Minibinder design against a putative acetyltransferase from Cyanophyceae

Target sequence: MIEIKSIQLHQSEEVKHLIFAVCNEIFQVSEEVIRRFDTMSDIDDMHSYYFNNGGTFLVLMDERKVVGSGAIRRLNNDICELKRMWFIKKYRGQGLANQMVQLLLDFARKTGYKKVRLDLLDEQKQTQALKFYKRLGFYAIAPYNDSFCTVFMEKIL

Starting binder: MKEYRFLLSILKRRFPDIPERILEIFVKKLVGMPVSEEEEEELKDYLRRNPKVAKQFARIVYQ

This is the structural model for those sequences.
Amino acid sequence: MIEIKSIQLHQSEEVKHLIFAVCNEIFQVSEEVIRRFDTMSDIDDMHSYYFNNGGTFLVLMDERKVVGSGAIRRLNNDICELKRMWFIKKYRGQGLANQMVQLLLDFARKTGYKKVRLDLLDEQKQTQALKFYKRLGFYAIAPYNDSFCTVFMEKIL
Amino acid sequence: MKEYRFLLSILKRRFPDIPERILEIFVKKLVGMPVSEEEEEELKDYLRRNPKVAKQFARIVYQ
């Protein structure tokens, strides 16, 4: 049974492991190095970063296993950020990322945001993600945060 | 070494105005490679002169 559900707090460690595994696969960067530029403090305190701050955090479930994620975080009253979009390889290319994004965009619209932004670390390693977001109407913008990401995009809701 | 080369290429694209030498030292620290006292001081001197860059890298440099 494949389902998209709101994250439960006890799933936080499983989501971190998902992120480490997928980032290692895509970028060939170890967990140790990832921890040096991604504290994952948003996952450690989801109420402050998401649920009590105009956001949400969804997981893709296969039976009882977390196999994907996606989230909306507030940047200000008009702009939110699409974050933590990661999927285990065998769950890619089946429209599941699109289902996740549509739910998150619907949430963003209902919450009152006018724009959604995202960043990607490396367009060369994330070519499929870039094509996916372009197809959804995201366009390139200048950097809007202090991360090491090299691609920044925005969509009008 | 793969991590080093990858992250250096990322940082060069993200921060084209920062000298490559400074980015090399940053990436060595990020991936856990040895950094000499001379390199460490060179990086610290640069960040003192460039507070915007220091703010951007604070998580890595000032942890």
């Amino acid at each position: 049974m494949i389902e998209i559900k709101s994250i439960q707090l006890h799933q936080s460690e499983e989501v971190k492991h998902l992120i480490f595994a997928v980032c290692n696969e895509i970028f060939q960067v170890s967990e140790e190095v990832i921890r040096r530029f991604d504290t994952m403090s948003d996952i450690d305190d989801m109420h402050s970063y998401y649920f009590n701050n105009g956001g949400t955090f969804l997981v893709l479930m296969d039976e009882r296993k977390v196999v994907g994620s996606g989230a909306i975080r507030r940047l200000n009253n008009d702009i939110c950020e699409l974050k933590r979009m990661w999927f285990i390889k065998k769950y890619r290319g089946q429209g599941l990322a699109n289902q996740m994004v549509q739910l998150l965009l619907d949430f963003a619209r209902k919450t009152g945001y006018k724009k959604v932004r995202l960043d990607l670390l490396d367009e060369q390693k994330q070519t499929q993600a870039l094509k996916f977001y372009k197809r959804l109407g995201f366009y390139a913008i200048a950097p809007y945060n202090d991360s090491f990401c090299t691609v920044f995009m925005e969509k009008i809701l | 070494m793969k991590e080093y080369r990858f992250l250096l290429s990322i940082l060069k694209r993200r921060f084209p105005d920062i000298p490559e030498r400074i980015l090399e030292i940053f990436v060595k620290k990020l991936v856990g490679m040895p950094v000499s006292e001379e390199e460490e001081e060179e990086l610290k001197d640069y960040l003192r002169r460039n507070p915007k860059v220091a703010k951007q890298f604070a998580r890595i440099v000032y942890q």

All structures and binding effects described here were computed, and none was measured in an experiment.

1. M1N+K2H+I10V was predicted to strengthen binding and became the current lead. In the binder's first helix, K2 had only grazed target Q28, whereas H2 packed against it and hydrogen-bonded to the backbone of target F27. The smaller V10 kept target F148 but gave up L121, D122 and T150, and binder K29 lost its backbone hydrogen bond to target R36. Position 1 stayed free. Histidine's new contacts may explain the gain, although no mutation was tested alone.

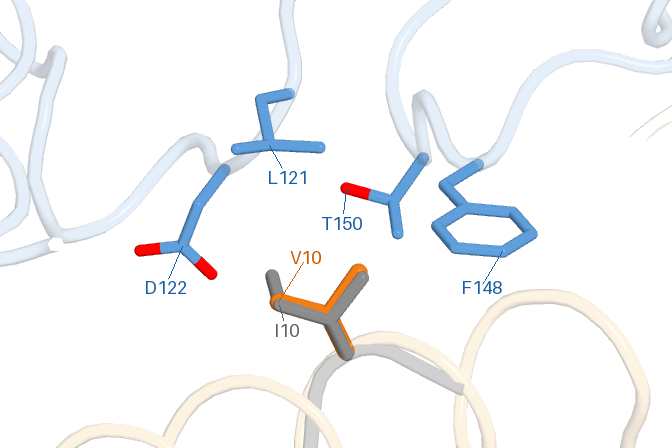
I10V beside target L121, D122, F148 and T150, with the old side chain in gray, the new one in orange and target residues in blue. Throughout, dashed lines are the polar contacts of just the one model drawn; the text follows the consensus of the predictions, so the two can differ.

2. Q56L+Q63R was predicted to be neutral, so the current lead stayed. In the binder's fourth helix, leucine turned a faint contact with target D146 into packing, while arginine at the C-terminus loosened the contact with target T39. These changes may have cancelled, or both may have mattered little.

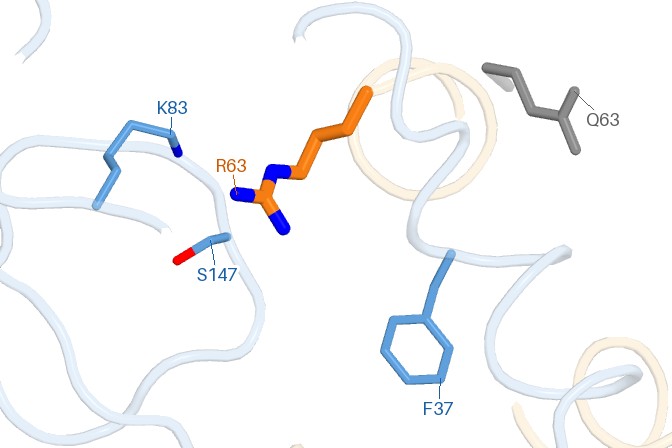
Q63R with target F37, K83 and S147, the old binder superimposed on the new pose.

3. The variant L30F+Q56R was predicted to weaken binding. In the binder's second helix, F30 kept leucine's contacts with target R36 and F148 and added V33 and F37, while R56 formed a salt bridge with target D146. Binder L7 reached target F148, but binder V31 lost target V33. The ring may have displaced its neighbor, yet these mostly richer contacts did not explain the decline.

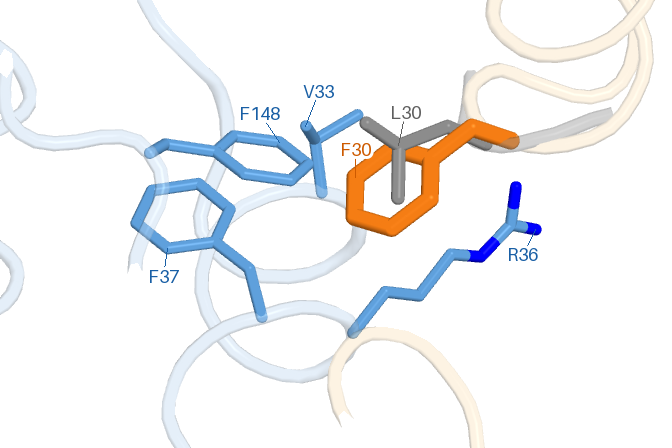
L30F among target V33, R36, F37 and F148.

4. For L7Y+R14I+L30Y, the prediction was strongly deleterious, and the binder could not be placed reliably. In the current lead, R14 of the first helix hydrogen-bonded to the backbone of target N145, S147 and C149 and lay against P143, F148, T150 and F152. An isoleucine side chain cannot donate such bonds. The tyrosines may also have crowded the sites of binder L7, against target F37, and binder L30.

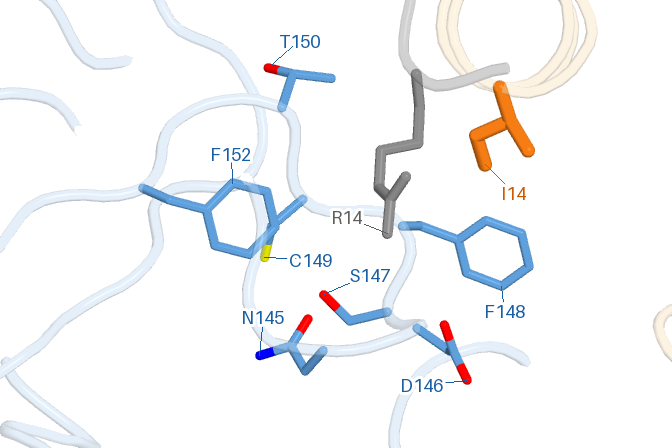
R14I beside the target segment from N145 to T150, with F152.

5. E3I+L11I+L30I was predicted to weaken binding greatly. Near the binder's N-terminus, E3 had hydrogen-bonded to the side chain and backbone of target S30 and packed against V29 and V33; isoleucine merely brushed target Q28 and V29. Binder H2 also lost its bond to target F27, and binder V31 its contact with target V33. I11 kept target F148, while I30 retained the backbone bond to target R36 but shifted its packing to F37. Losing the N-terminal hydrogen bonds was a plausible cause.

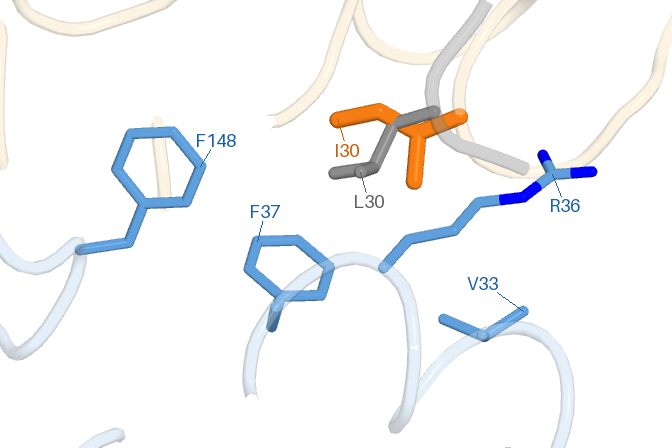
L30I with target V33, R36, F37 and F148.

6. A large loss of binding was predicted for L7H+V10E+F26Y, which yielded no trustworthy complex. Binder L7 had rested against target F37, and binder V10 and F26 against target F148. Each mutation brought a polar group toward these aromatic rings, which offer little in return for the water it must shed.

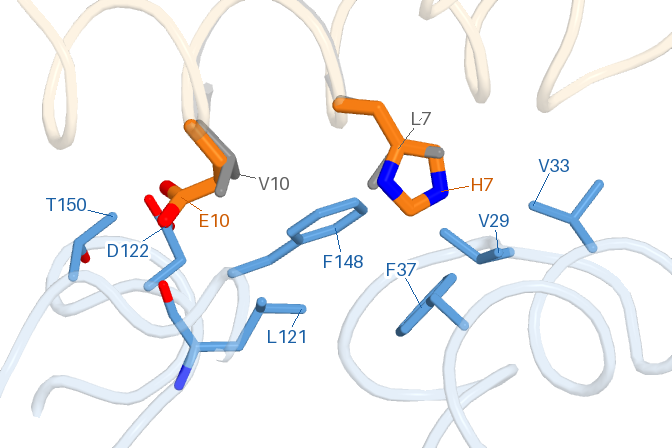
L7H and V10E near target F37, L121, D122 and F148, the variant superimposed on the earlier design's pose.

7. L11E+F26E+Q56R was predicted to be deleterious. Binder E11 still lay against target F148, but E26 nearly lost the contact that phenylalanine had made there. R56 again formed a salt bridge with target D146, and binder V61 and Q63 gained contacts with target R36. Placing negative charges beside a hydrophobic ring probably cost more than these additions returned.

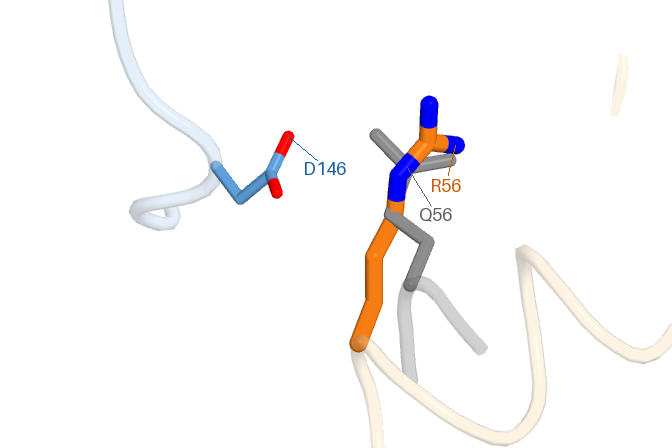
Q56R beside target D146.

8. E3D+L11E was predicted to weaken binding severely, and its position on the target was uncertain. Aspartate shortened the binder side chain that had reached target V29, S30 and V33, while glutamate replaced the leucine against target F148. The preceding variant had kept a defined pose with L11E, so the combination may have mattered.

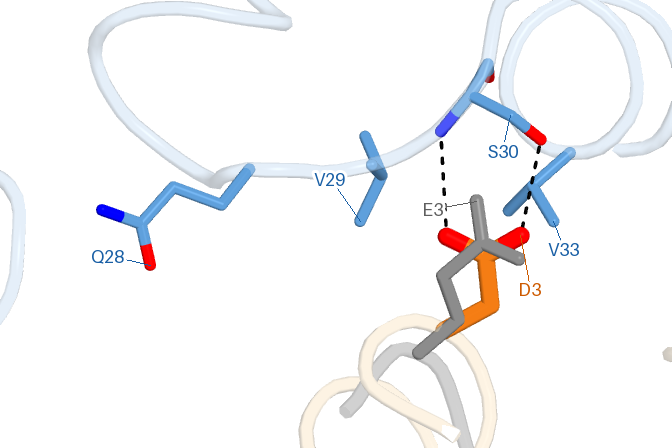
E3D with target Q28, V29, S30 and V33.

9. The pair L7E+L11E was predicted to be highly deleterious, with no dependable binding arrangement. These leucines, a turn apart on the binder's first helix, had met target F37 and F148, respectively. Charging both presumably spoiled the helix's hydrophobic face and may have disturbed the binder's own core.

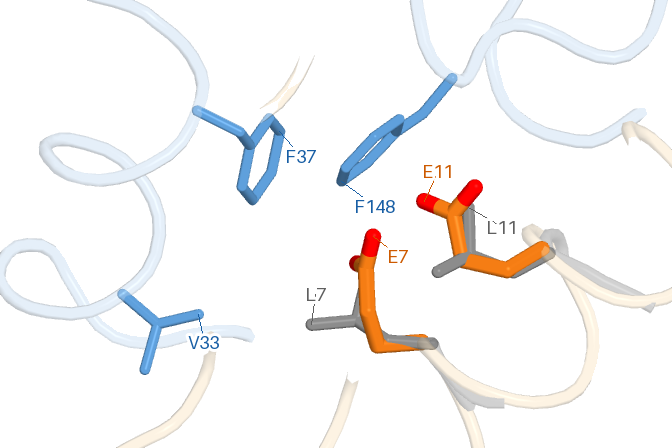
L7E and L11E near target V33, F37 and F148, the variant superimposed on the earlier design's pose.

10. F6L+Q63N was predicted to weaken binding substantially. The ring of binder F6, in the first helix, had spanned target F27, V29, L121, D122 and K125; leucine reached only F27 and K125. N63 loosened the terminal contact with target T39, and smaller contacts were gained and lost elsewhere. Since a similar terminal loosening had been tolerated in variant 2, an underfilled site at position 6 seemed the likelier cause.

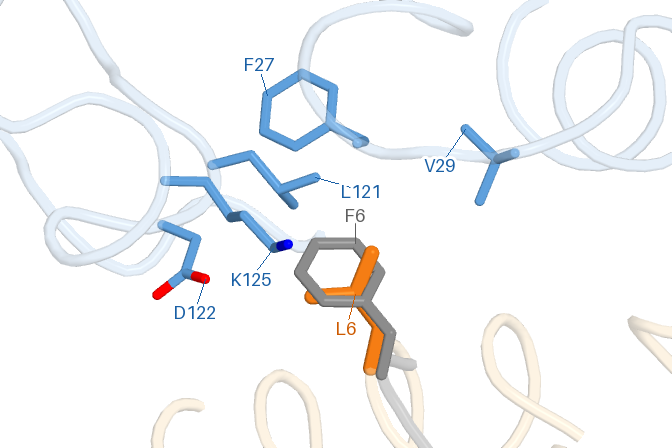
F6L among target F27, V29, L121, D122 and K125.

11. Predicted binding was essentially unchanged by L7I+Q56F, and the current lead was retained. Binder I7 lost target F37 and only skimmed V33. F56 settled against target D146, and neighboring binder K55 formed a salt bridge with that aspartate, while binder R14 lost target T150. The gains and losses may have balanced.

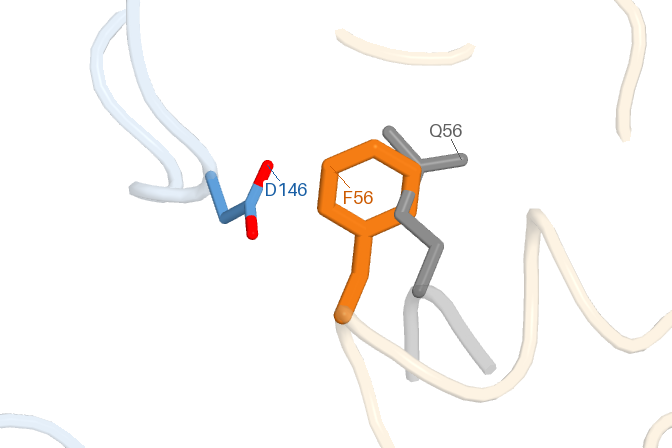
Q56F beside target D146.

12. E3D+R59M+V61L was predicted to be strongly deleterious. Binder D3 preserved the hydrogen bonds to target S30 and the contact with V33, but no longer packed against V29. In the fourth helix, M59 and L61 gave up faint contacts with target D146 and R36, respectively. Glutamate's extra length may matter, although such modest changes did not fully explain so large a decline.

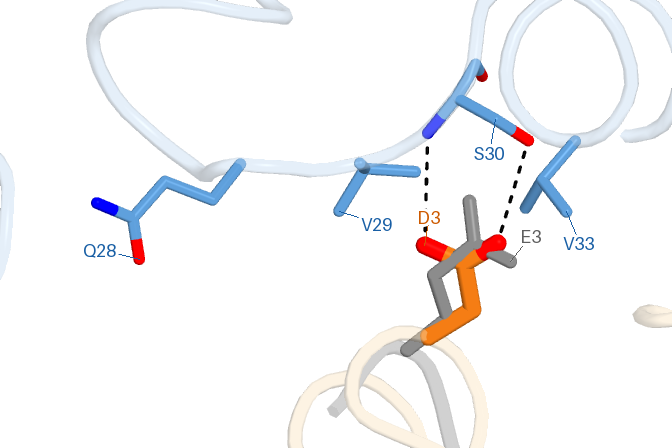
E3D alongside target Q28, V29, S30 and V33.

13. F26L+R49K+K52R was predicted to be beneficial, and this variant became the current lead. Binder L26, in the second helix, gave up phenylalanine's contact with target F148, and binder R14 lost target T150. Positions 49 and 52, in the third and fourth helices, made no lasting contact before or after. The contacts did not explain the improvement, which may have arisen within the binder's fold.

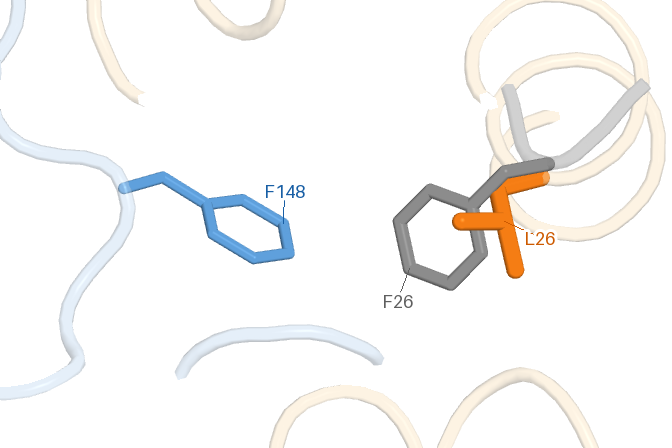
F26L near target F148.

14. R14Q+Q56K was predicted to weaken binding sharply. Binder Q14 kept only the hydrogen bond to the backbone of target S147, losing those to N145 and C149 and the packing against P143, F148 and F152. K56 gained a salt bridge with target D146, which did not compensate. Arginine's long chain and broad, hydrogen-donating tip appeared particularly suited to this target loop.

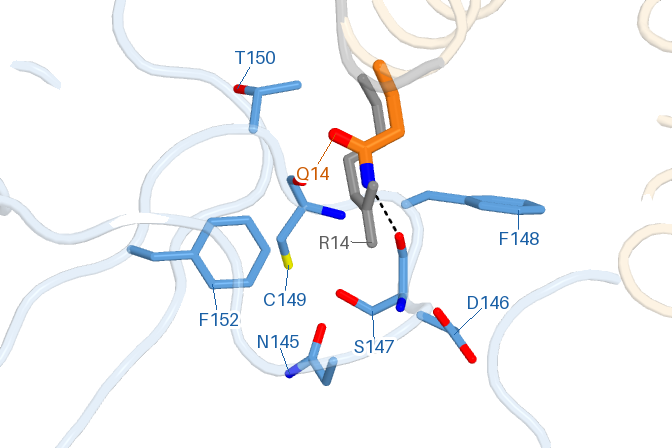
R14Q beside target N145, S147, F148, C149 and F152.

15. Weaker binding was predicted for K29D+L30W+Q63W. In the binder's second helix, D29 replaced a fleeting contact with a salt bridge and a backbone hydrogen bond to target R36. W30 kept target R36 and F37, added V33 and F148, and hydrogen-bonded to the V33 backbone. W63, however, lost the hydrogen bond and packing that glutamine had made with target R36 in the current lead. That loss or strain from the bulky W30 may have outweighed the gains.

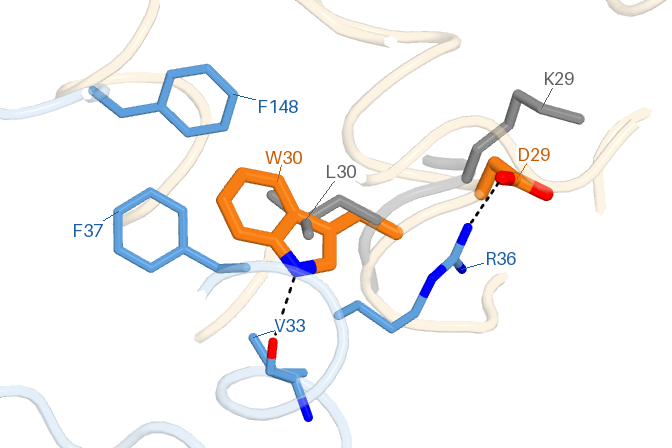
L30W and K29D with target V33, R36, F37 and F148.

16. H2R+E3L+R59H was predicted to be very deleterious. Binder R2 lost histidine's hold on target F27 and Q28. L3 kept target V29 but lost V33 and the hydrogen bonds to S30, and binder F6 slipped off target V29. H59 abandoned arginine's hydrogen bond to the target F37 backbone and its packing against T39. As in variant 5, a nonpolar residue at position 3 accompanied a loosened N-terminus.

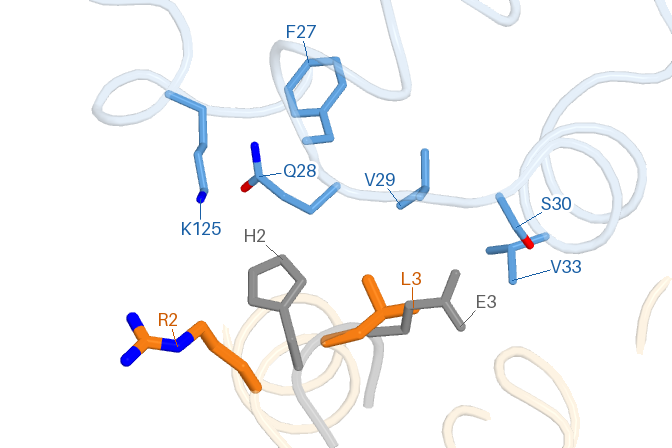
E3L and H2R near target F27, Q28, V29, S30, V33 and K125.

17. With E3D+F15H+K29N, binding was predicted to weaken greatly. Binder D3 again held target S30 and V33 but missed V29. In the loop after the binder's first helix, H15 lost phenylalanine's contact with target F148. New contacts, including a backbone bond from binder N29 to target R36, did not make up the difference. Lost hydrophobic packing was a reasonable explanation.

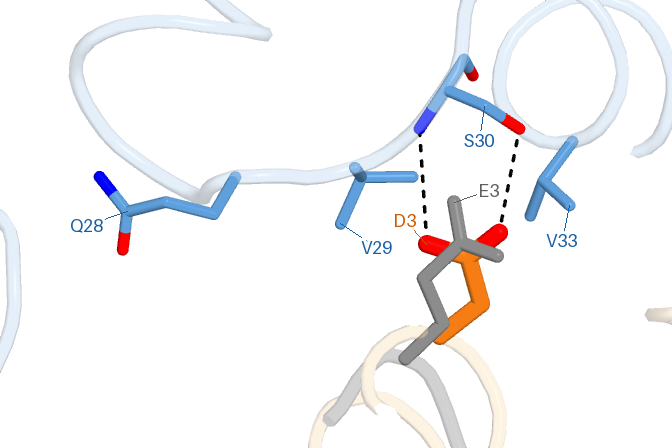
E3D next to target Q28, V29, S30 and V33.

18. F6D+L7I+R14K was predicted to be severely deleterious, leaving the binder's placement unresolved. Aspartate removed the ring at binder position 6 and introduced a negative charge near target D122. Lysine kept the charge of binder R14 but lacked its spread of donors for the target backbone. L7I had been tolerated in variant 11, so the other mutations were the stronger suspects.

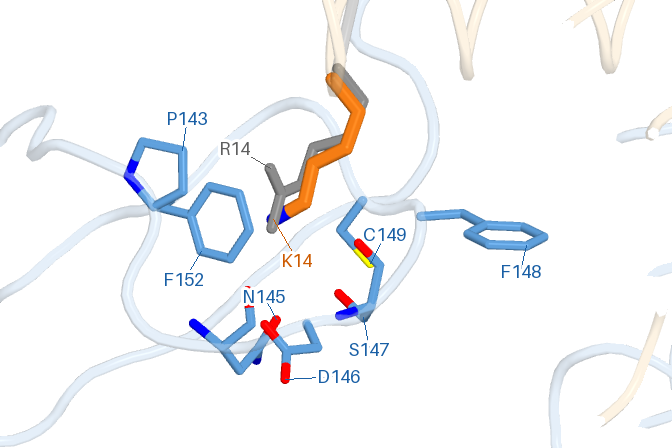
R14K near target P143, N145, S147, F148, C149 and F152, the variant superimposed on the earlier design's pose.

19. L7M+Q56I was predicted to strengthen binding and became the current lead. Binder L7 had by now only brushed target V33 and F37, whereas the longer, flexible methionine packed against F37. I56 firmed up the contact with target D146, binder R52 formed a salt bridge with that aspartate, and binder R14 regained target T150, although binder L30 lost target F37. Either mutation could have contributed.

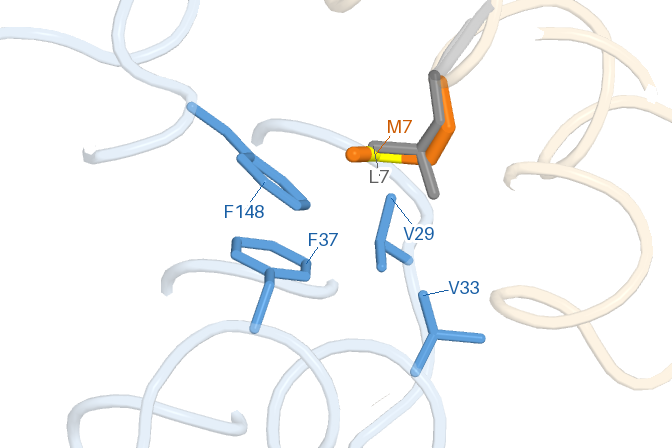
L7M among target V29, V33, F37 and F148.

The best design overall was variant 19, which carried M1N+K2H+L7M+I10V+F26L+R49K+K52R+Q56I. It was predicted to bind much more strongly than the starting binder, with a confidently modelled interface.

Final binder: NHEYRFMLSVLKRRFPDIPERILEILVKKLVGMPVSEEEEEELKDYLRKNPRVAKIFARIVYQ

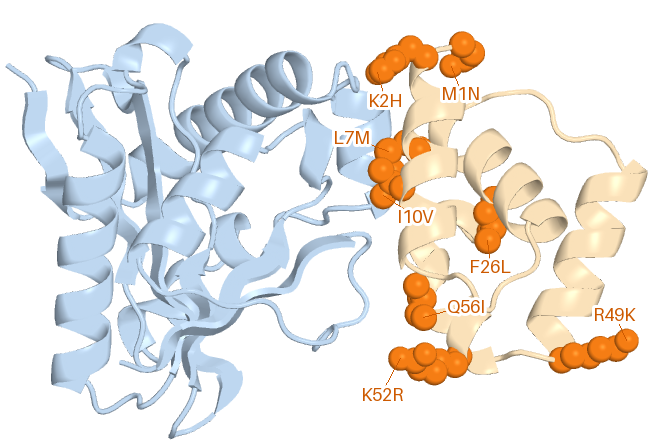
The final complex, with the target in pale blue, the binder in pale orange and side chains that differ from the start as orange spheres.

Because mutations always came in groups, the preferences at individual positions remain inferences. The predictions favored an interface carried by the binder's first helix: histidine at position 2 for target F27 and Q28, glutamate at 3 for target V29 and S30, phenylalanine at 6 for the site around target F27 and L121, and arginine at 14 for the backbone of target N145, S147 and C149. Binder R13, never varied, paired with target D122.

They also favored hydrophobic cover for the target's aromatic rings, with binder M7 against F37 and binder L11, F15, F57 and I60 around F148. Leucine was preferred at binder position 30, beside target V33 and R36. Near target D146, the best design combined isoleucine at binder position 56 with a salt bridge from R52, while binder R59 reached target R35 and T39.

The predictions argued against replacing binder E3, F6 or R14, even with similar residues, against polar or charged groups facing target F37 and F148, and against large rings at binder position 30. Extra contacts alone were a poor guide: every variant with a salt bridge from binder position 56 was still predicted to bind more weakly.